# Mutating a nanobody against an archaeal winged-helix protein

The target is an ArnR1-like winged helix-turn-helix domain-containing protein from a Thermoproteota archaeon, and the sequence may be just one domain of it. The site is largely helical, with hydrophobic side chains interspersed among polar and charged ones. The binder is a 126-residue nanobody, numbered sequentially along its chain. All structures here are modelled, so every effect on binding is a prediction rather than a measurement.

Target sequence: MRRKYRSQASIILDVLEAMNRDVRITEIMTKANLPYDRLKEILNHLLEKKLVEARKLGDSPLYSITLEGMKVRNELRKLRRLFDELGLTL

Starting nanobody: QVQLVESGGGLVQPGGSLRLSCAASGSLFFLLSYGWYRQAPGKQRELVAHINFADRTKYADSVKGRFTISRDNAKNTVYLQMNSLKPEDTAVYYCNENVNEEPLLDGGDYGGYLSWGQGTQVTVSS

Predicted complex (target, then binder):
């Protein structure tokens, strides 16, 4: 039986959905409902894969979804819809 | 659609080695988890090795120290290096793609399976 926690794929989609342009990490934490350490781990992987980019404004990084990140977000949206259609939770 | 194509199985003597490959065709490869499962005749399919998106691995106790799972994100391919093979390793080996981060090595089935390969036979016989 699936536990109450979100799947890895669902968490990544929630993070990408929380982004547009120049978003602070605290906004992403709130919108994706993630603690700092977990979100930082995910962001590091997304940055490494160039799905997200960071820009420094003053002392704080600002995060933006890239074009490749938007393509991946669309594929994850399709996957969530597939699970929903099957009566499953992503 | 994502397709998984296994290769590298065969007949090998005890103590030998094989490397299995699983080629994936999806655009989400680097965000998903992959596992190698095996099924011997008359037995239930069991998880052998698992790797998540962050390259954290887990292994069944029966293969620890002998098998190594790895992935190559540039080639969209998952590998299972099998060393020191034993007759009890004889089975059909399946590659699986999963949305969940954690494997179920010690009970239950979280589900989340996206795709299964067709399987590749590994036979360890003297």
């Amino acid at each position: 039986m699936r536990r109450k926690y979100r799947s890895q794929a669902s968490i990544i989609l929630d993070v990408l959905e929380a982004m547009n342009r120049d978003v602070r990490i605290t906004e992403i934490m709130t919108k994706a409902n993630l603690p700092y350490d977990r979100l930082k781990e995910i962001l590091n992987h997304l940055l490494e894969k160039k799905l997200v980019e960071a820009r420094k404004l003053g002392d704080s990084p600002l995060y933006s979804i890239t074009l490749e990140g938007m393509k991946v977000r669309n594929e994850l949206r399709k996957l969530r819809r597939l699970f929903d259609e099957l009566g499953l939770t992503l | 659609q994502v397709q998984l194509v296994e290769s590298g199985g065969g007949l090998v003597q005890p103590g030998g080695s094989l490397r299995l490959s699983c080629a994936a065709s999806g655009s989400l490869f680097f965000l998903l988890s992959y596992g190698w499962y095996r099924q011997a005749p008359g037995k239930q399919r069991e998880l052998v090795a698992h790797i998540n998106f962050a390259d954290r691995t887990k292994y069944a106790d029966s293969v620890k120290g002998r098998f190594t799972i790895s992935r190559d994100n540039a080639k969209n391919t998952v590998y299972l290096q099998m060393n020191s093979l034993k007759p009890e390793d004889t089975a059909v080996y399946y590659c699986n793609e999963n949305v969940n981060e954690e494997p179920l090595l010690d009970g239950g089935d979280y589900g989340g399976y996206l795709s299964w390969g067709q399987g590749t036979q590994v036979t360890v016989s003297s």

All three CDRs engage at the start. In CDR1, Leu28 rests on the target's Glu75 and Leu76, and Phe30 on its Lys49 and Leu51. Leu31 lies against the target's Ile12 and makes a backbone hydrogen bond to its Gln8. In CDR2, Phe53 and Ala54 meet the target's His45. In CDR3, Val99 pairs backbone to backbone with the target's Gln8 and Ala9, Glu101 forms a salt bridge with its Arg38, and Tyr110 and Leu114 touch its Arg3 and Phe83, respectively.

Each candidate is made from the working design, the best so far, and compared with it.

## Phenylalanine in place of Tyr113

The predicted call for phenylalanine in place of Tyr113 is that binding stays about flat. This CDR3 tyrosine has no steady partner. Without the hydroxyl, the ring settles against the target's Phe83, and the binder's Phe30 also reaches the target's Val72. These hydrophobic contacts apparently add little, and the starting sequence remains the working design.

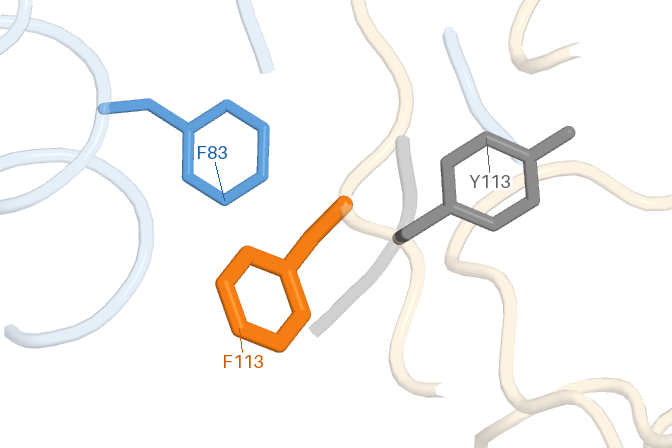
Phenylalanine in place of Tyr113 near the target's Phe83, with the old side chain gray, the new one orange and target residues blue. Dashes in these pictures mark polar contacts in a single prediction; some don't hold up in repeat predictions, and the text doesn't count them.

## Lysine in place of Phe30, threonine in place of Ser33

Put simply, lysine in place of Phe30 with threonine in place of Ser33 is predicted to make the binder hold more tightly. Lys30 keeps the contact with the target's Lys49 but gives up its Leu51, which the binder's Leu31 now takes over. Thr33 hydrogen-bonds to the target's Gln8, which serine only grazed. Phe53 adds a backbone hydrogen bond to the target's Lys49, and Tyr110 reaches its Leu88.

CDR1 may seat better without the bulky ring, though this candidate alone cannot separate the mutations. Both are carried forward.

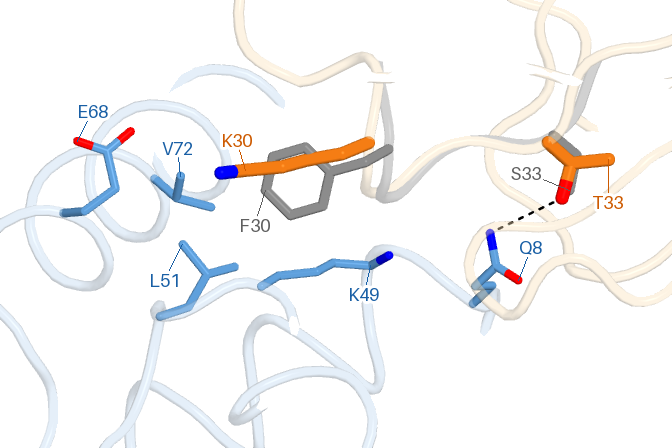
Lysine in place of Phe30 and threonine in place of Ser33, with the target's Gln8, Lys49, Leu51, Glu68 and Val72.

## Proline in place of Leu104

The modelled effect of proline in place of Leu104 is essentially neutral. This CDR3 leucine only brushes the target's Arg3, and proline has no lasting contact. Tyr110 also lets go of the target's Leu88. Neither contact seems to matter much, and the working design stands.

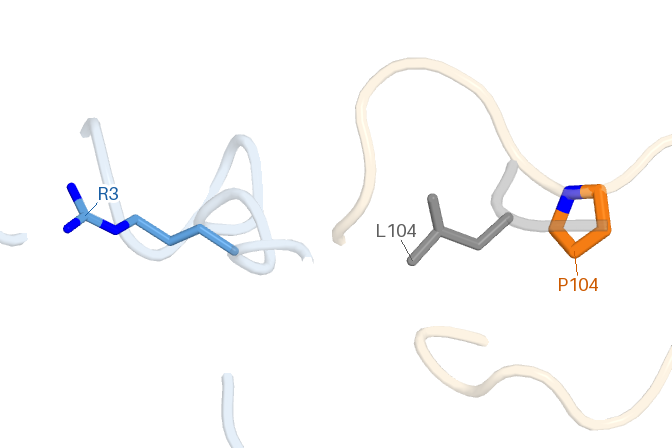
Proline in place of Leu104, with the target's Arg3.

## Arginine in place of Leu28

As for arginine in place of Leu28, the binder is predicted to end up binding far worse. Leucine lies against the target's Glu75 and Leu76, whereas the variant cannot be placed reliably on the target. A nearby glutamate might look inviting for arginine, but the position probably needs a compact hydrophobic group against the helix. Leu28 stays.

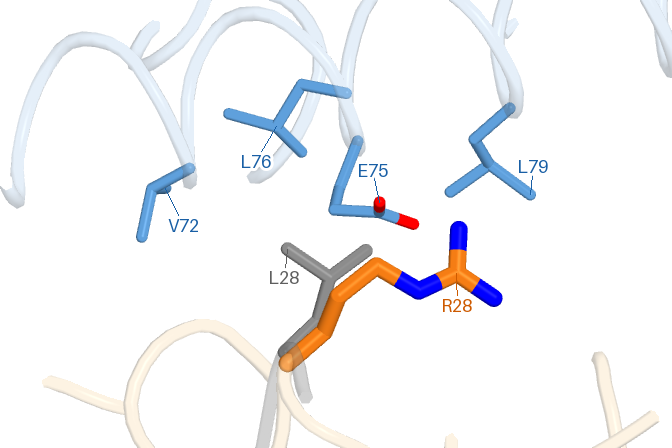
Arginine in place of Leu28, laid onto the earlier design's pose, with the target's Val72, Glu75, Leu76 and Leu79.

## Glutamine in place of Asn52, asparagine in place of Phe53

Introduced together, glutamine in place of Asn52 and asparagine in place of Phe53 produce a large predicted loss in binding. Asn52 only skims the target's Gln8, but Phe53 lies across its Gln8, Ile12, Ile42 and His45. The variant has no dependable binding mode. A small amide is unlikely to replace that broad aromatic surface, although either mutation could be responsible. Neither is kept.

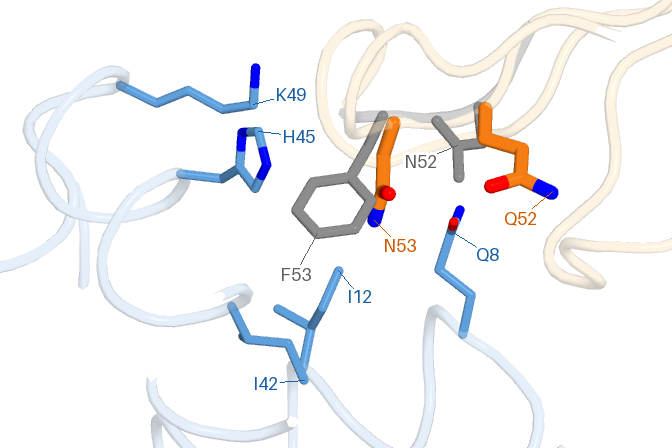
Glutamine in place of Asn52 and asparagine in place of Phe53, laid onto the earlier design's pose, with the target's Gln8, Ile12, Ile42, His45 and Lys49.

## Serine in place of Thr33

For serine in place of Thr33, the computed call is that binding goes up. Serine keeps the hydrogen bond to the target's Gln8, and the binder's Phe53 gains a backbone hydrogen bond to that same residue. The hydroxyl seems to be what counts, and threonine's methyl may crowd its surroundings.

This becomes the working design. It differs from the start only by Lys30, so that mutation improves the prediction on its own.

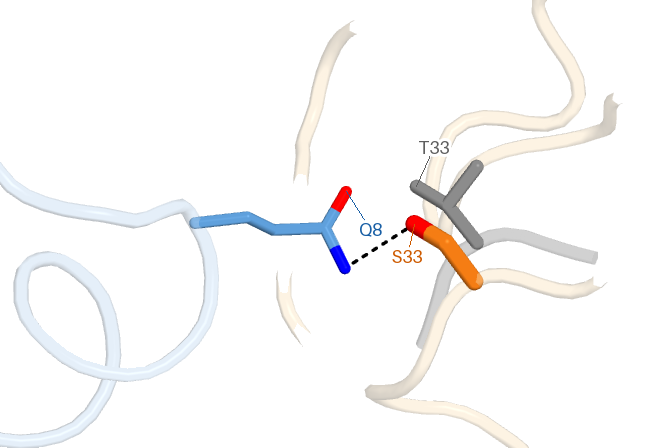
Serine in place of Thr33, with the target's Gln8.

## Threonine in place of Asn52, phenylalanine in place of Tyr113

Threonine in place of Asn52 with phenylalanine in place of Tyr113 is expected to make the binder hold less tightly. Position 52 loses its light touch on the target's Gln8, and Phe53 loses its backbone hydrogen bond there. Neither ring at 113 has a steady contact. Since Phe113 was neutral earlier, suspicion falls on Thr52. The pair is dropped.

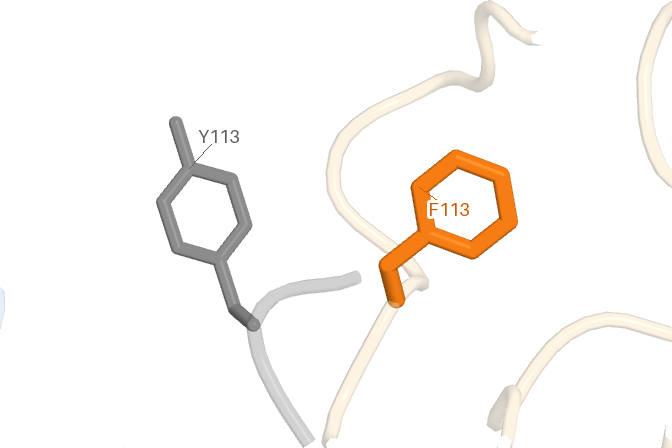
Phenylalanine in place of Tyr113, with the old binder laid onto the new pose and no target residue close enough to draw.

## Threonine in place of Asn52, lysine in place of Arg56

The predicted effect of threonine in place of Asn52 with lysine in place of Arg56 is a reduction in binding. Lys56, in CDR2, forms a salt bridge with the target's Glu41, where arginine has no steady partner in this working design. Thr52 again leaves the target's Gln8. The new charge pair does not rescue the combination, and neither mutation is kept.

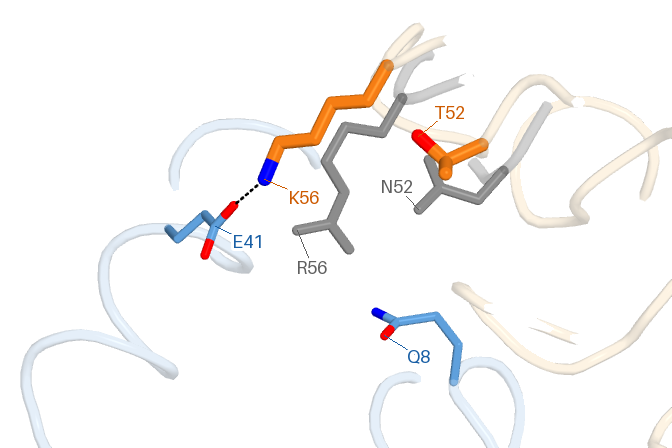
Threonine in place of Asn52 and lysine in place of Arg56, with the target's Gln8 and Glu41.

## Aspartate in place of Tyr110

With aspartate in place of Tyr110, the binder ends up binding worse in the model. Tyrosine makes glancing contact with the target's Arg2 and Leu88. Aspartate is just as loosely placed by its Met1, Arg2 and Arg3, while the binder's Asn100 comes to rest on Arg3. An acid might suit this basic N-terminus, but no salt bridge forms, and the contacts do not clearly explain the loss. Tyr110 stays.

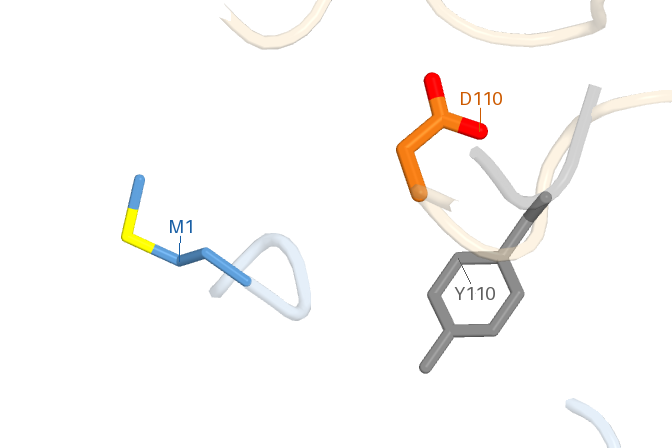
Aspartate in place of Tyr110, with the old binder laid onto the new pose and the target's Met1 drawn.

## Threonine in place of Asn52

Introduced alone, threonine in place of Asn52 produces a large loss in predicted binding. Both side chains merely graze the target's Gln8, but Phe53 again loses its backbone hydrogen bond to it. The binder's Arg56 also moves close to the target's Arg38, bringing like charges together.

Asn52 probably helps shape CDR2, which would fit the decline in every candidate that replaces it. Why the loss is larger here than in the threonine pairs is uncertain. Asn52 stays.

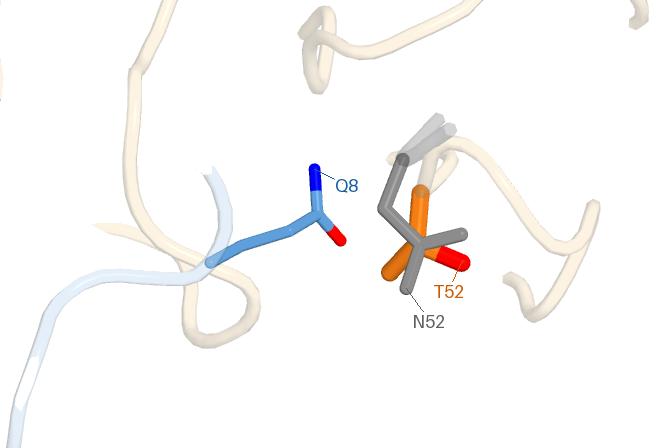
Threonine in place of Asn52, with the target's Gln8.

## Methionine in place of Lys30

The call for methionine in place of Lys30 is that predicted binding is about flat. In these models both side chains lie along the target's Lys49 and Leu51. A slim, flexible chain therefore seems to matter more than a positive charge. The working design keeps lysine.

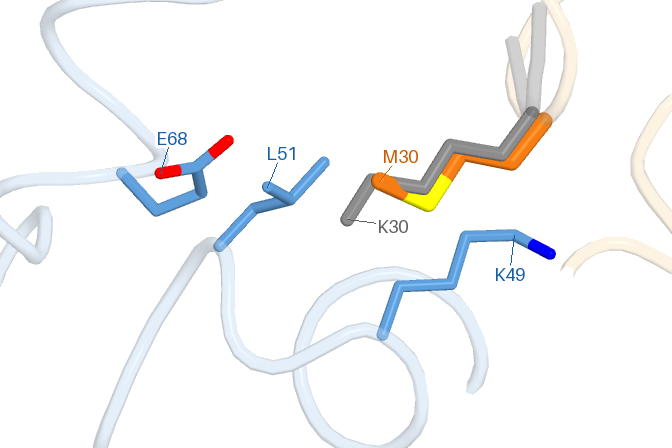
Methionine in place of Lys30, with the target's Lys49, Leu51 and Glu68.

## Asparagine in place of Leu31, valine in place of Ser33

Put simply, asparagine in place of Leu31 with valine in place of Ser33 is predicted to weaken binding severely. Leu31 nestles among the target's Ile12, Lys49, Leu51 and Val72, and Ser33 hydrogen-bonds to its Gln8. No convincing complex emerges for the variant. One mutation puts a polar group into a mostly hydrophobic pocket and the other removes a hydroxyl, so either could explain the loss. Both are discarded.

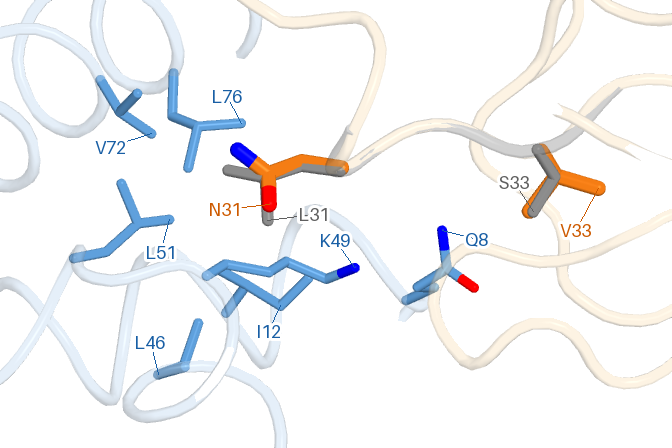
Asparagine in place of Leu31 and valine in place of Ser33, laid onto the earlier design's pose, with the target's Gln8, Ile12, Leu46, Lys49, Leu51, Val72 and Leu76.

## Proline in place of Leu104, with Ser33 present

Against the current working design, the computed effect of proline in place of Leu104 is an improvement. Neither residue makes steady contact with the target, so contacts do not explain it. Proline may restrain the long CDR3, but it was neutral when position 33 was threonine, so any such benefit appears to depend on context. Pro104 is carried forward.

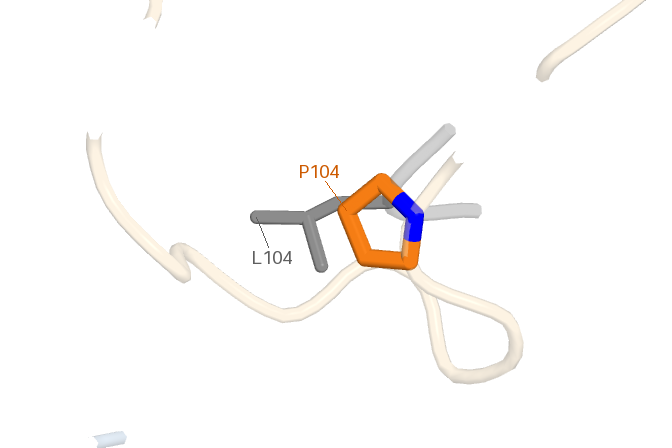
Proline in place of Leu104, with no target residue close enough to draw.

## Tryptophan in place of Lys30, methionine in place of Tyr110

As for tryptophan in place of Lys30 with methionine in place of Tyr110, the binder is expected to bind far worse. In the working design, Lys30 rests on the target's Lys49 and Tyr110 on its Met1. The variant finds no reliable placement. Excess bulk at 30 would fit the earlier preference for lysine over phenylalanine, but the change at 110 may contribute too. Neither is kept.

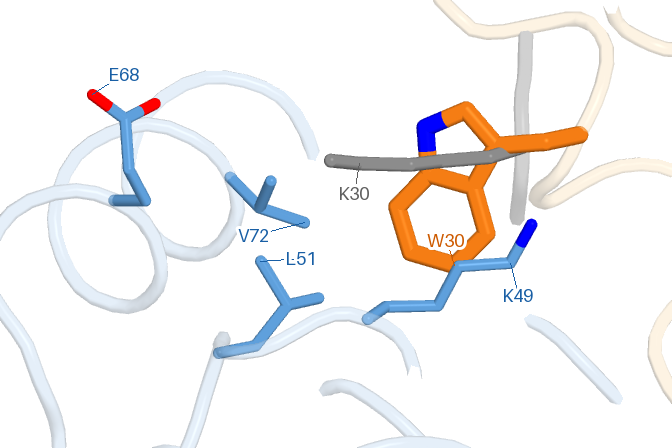
Tryptophan in place of Lys30, with the target's Lys49, Leu51, Glu68 and Val72.

## Phenylalanine in place of Leu31

Introduced into the working design, phenylalanine in place of Leu31 produces a steep predicted loss in binding. Leucine's contacts with the target's Ile12, Lys49, Leu51 and Val72 give way to a complex that cannot be modelled with confidence. Hydrophobicity alone is evidently insufficient, and the ring is probably too large for the pocket. Leu31 stays.

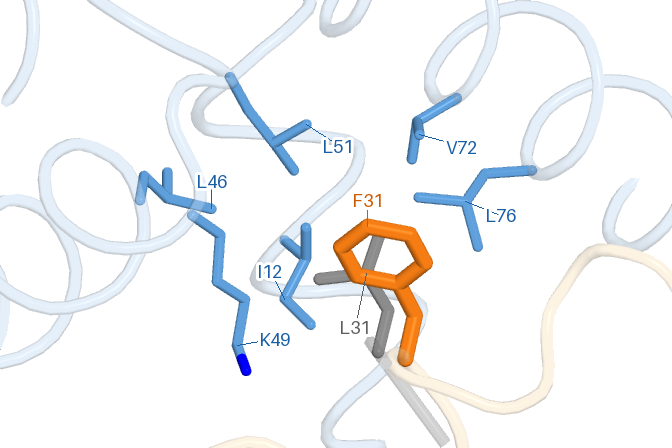
Phenylalanine in place of Leu31, with the target's Ile12, Leu46, Lys49, Leu51, Val72 and Leu76.

## Proline in place of Arg56

The modelled call for proline in place of Arg56 is that binding is sharply down. In the current working design, arginine forms a salt bridge with the target's Glu41, while proline has no lasting contact. Besides removing the charge, proline lacks a backbone NH and may distort CDR2. Arg56 stays.

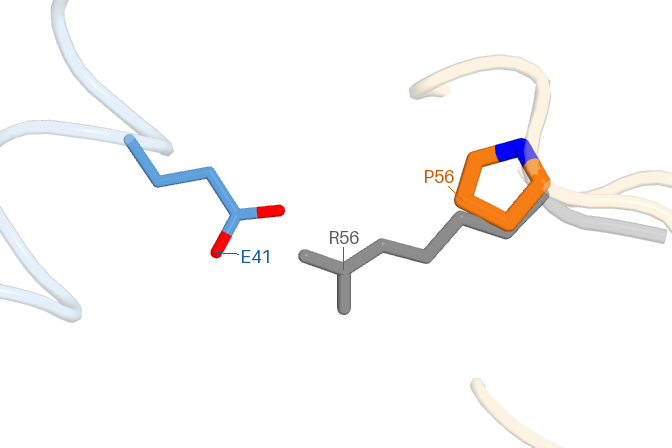
Proline in place of Arg56, with the target's Glu41.

## Isoleucine in place of Leu31, glycine in place of Ala54

Isoleucine in place of Leu31 with glycine in place of Ala54 is predicted to leave the binder holding about as before. Ile31 keeps the backbone hydrogen bond to the target's Gln8 and the contacts with its Ile12 and Val72, trading its Lys49 and Leu51 for Leu76. Gly54 nearly loses the target's His45. Meanwhile Lys30 gains a backbone hydrogen bond to the target's Lys49, and Phe53 settles against its Leu46 and Lys49. Gains and losses seem to balance, and the working design is unchanged.

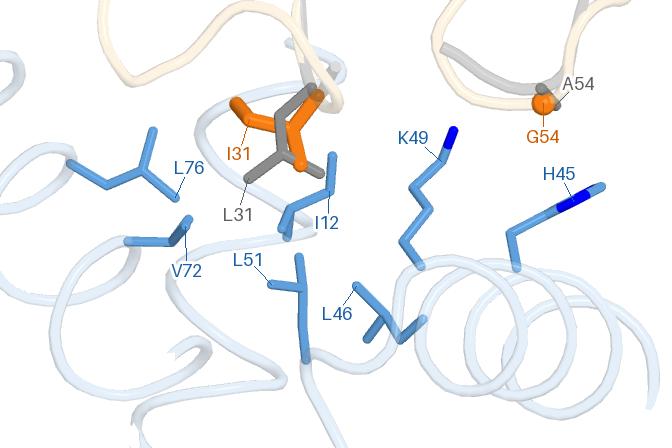
Isoleucine in place of Leu31 and glycine in place of Ala54, with the target's Ile12, His45, Leu46, Lys49, Leu51, Val72 and Leu76.

## Glycine in place of Leu28, valine in place of Ala54

The predicted effect of glycine in place of Leu28 with valine in place of Ala54 is a large reduction in binding. Glycine removes the side chain that covers the target's Glu75 and Leu76, and valine adds branching where alanine meets its His45. The variant has no trustworthy pose. Lost packing, crowding or both could be the cause, and neither mutation is kept.

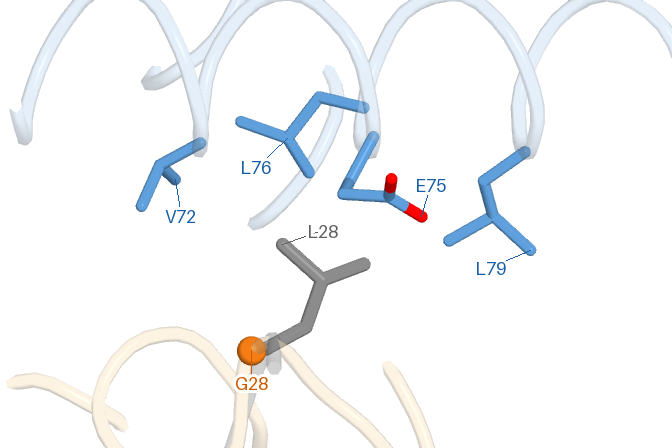
Glycine in place of Leu28, laid onto the earlier design's pose, with the target's Val72, Glu75, Leu76 and Leu79.

## The resulting design and what the target wants

The best design overall carries lysine in place of Phe30 and proline in place of Leu104. It is predicted to bind far better than the start, with a confidently modelled interface.

Final nanobody: QVQLVESGGGLVQPGGSLRLSCAASGSLFKLLSYGWYRQAPGKQRELVAHINFADRTKYADSVKGRFTISRDNAKNTVYLQMNSLKPEDTAVYYCNENVNEEPPLDGGDYGGYLSWGQGTQVTVSS

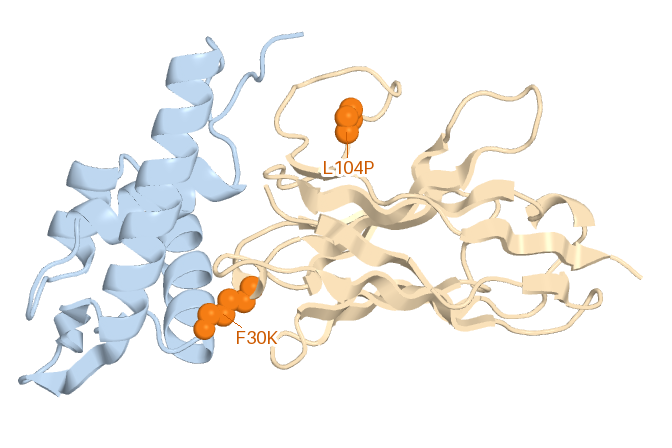
The whole final complex, with the target pale blue, the binder pale orange and the side chains that differ from the start as orange spheres.

The predictions favor a binder organized around the target's Gln8, which hydrogen-bonds with Ser33 and the backbones of Leu31, Phe53 and Val99. Around it, they favor well-fitted hydrophobic groups: Leu28 against the target's Leu76, leucine or perhaps isoleucine at 31 by its Ile12 and Val72, and Phe53 by its Ile12 and His45. Position 30 suits a slim chain such as lysine or methionine, and 33 a small hydroxyl. CDR2 does best with Asn52, a small residue at 54 and Arg56 facing the target's Glu41.

In CDR3, Pro104 helps in one background without touching the target. Val99, Glu101 opposite the target's Arg38, and Leu114 on its Leu79 and Phe83 all contribute contacts, though none is tested by mutation.

The predictions argue against arginine at 28, phenylalanine at 30 or 31, threonine at 33 or 52, proline at 56 and aspartate at 110. They favor preserving close fit and loop shape over adding bulk or a charge that merely looks complementary.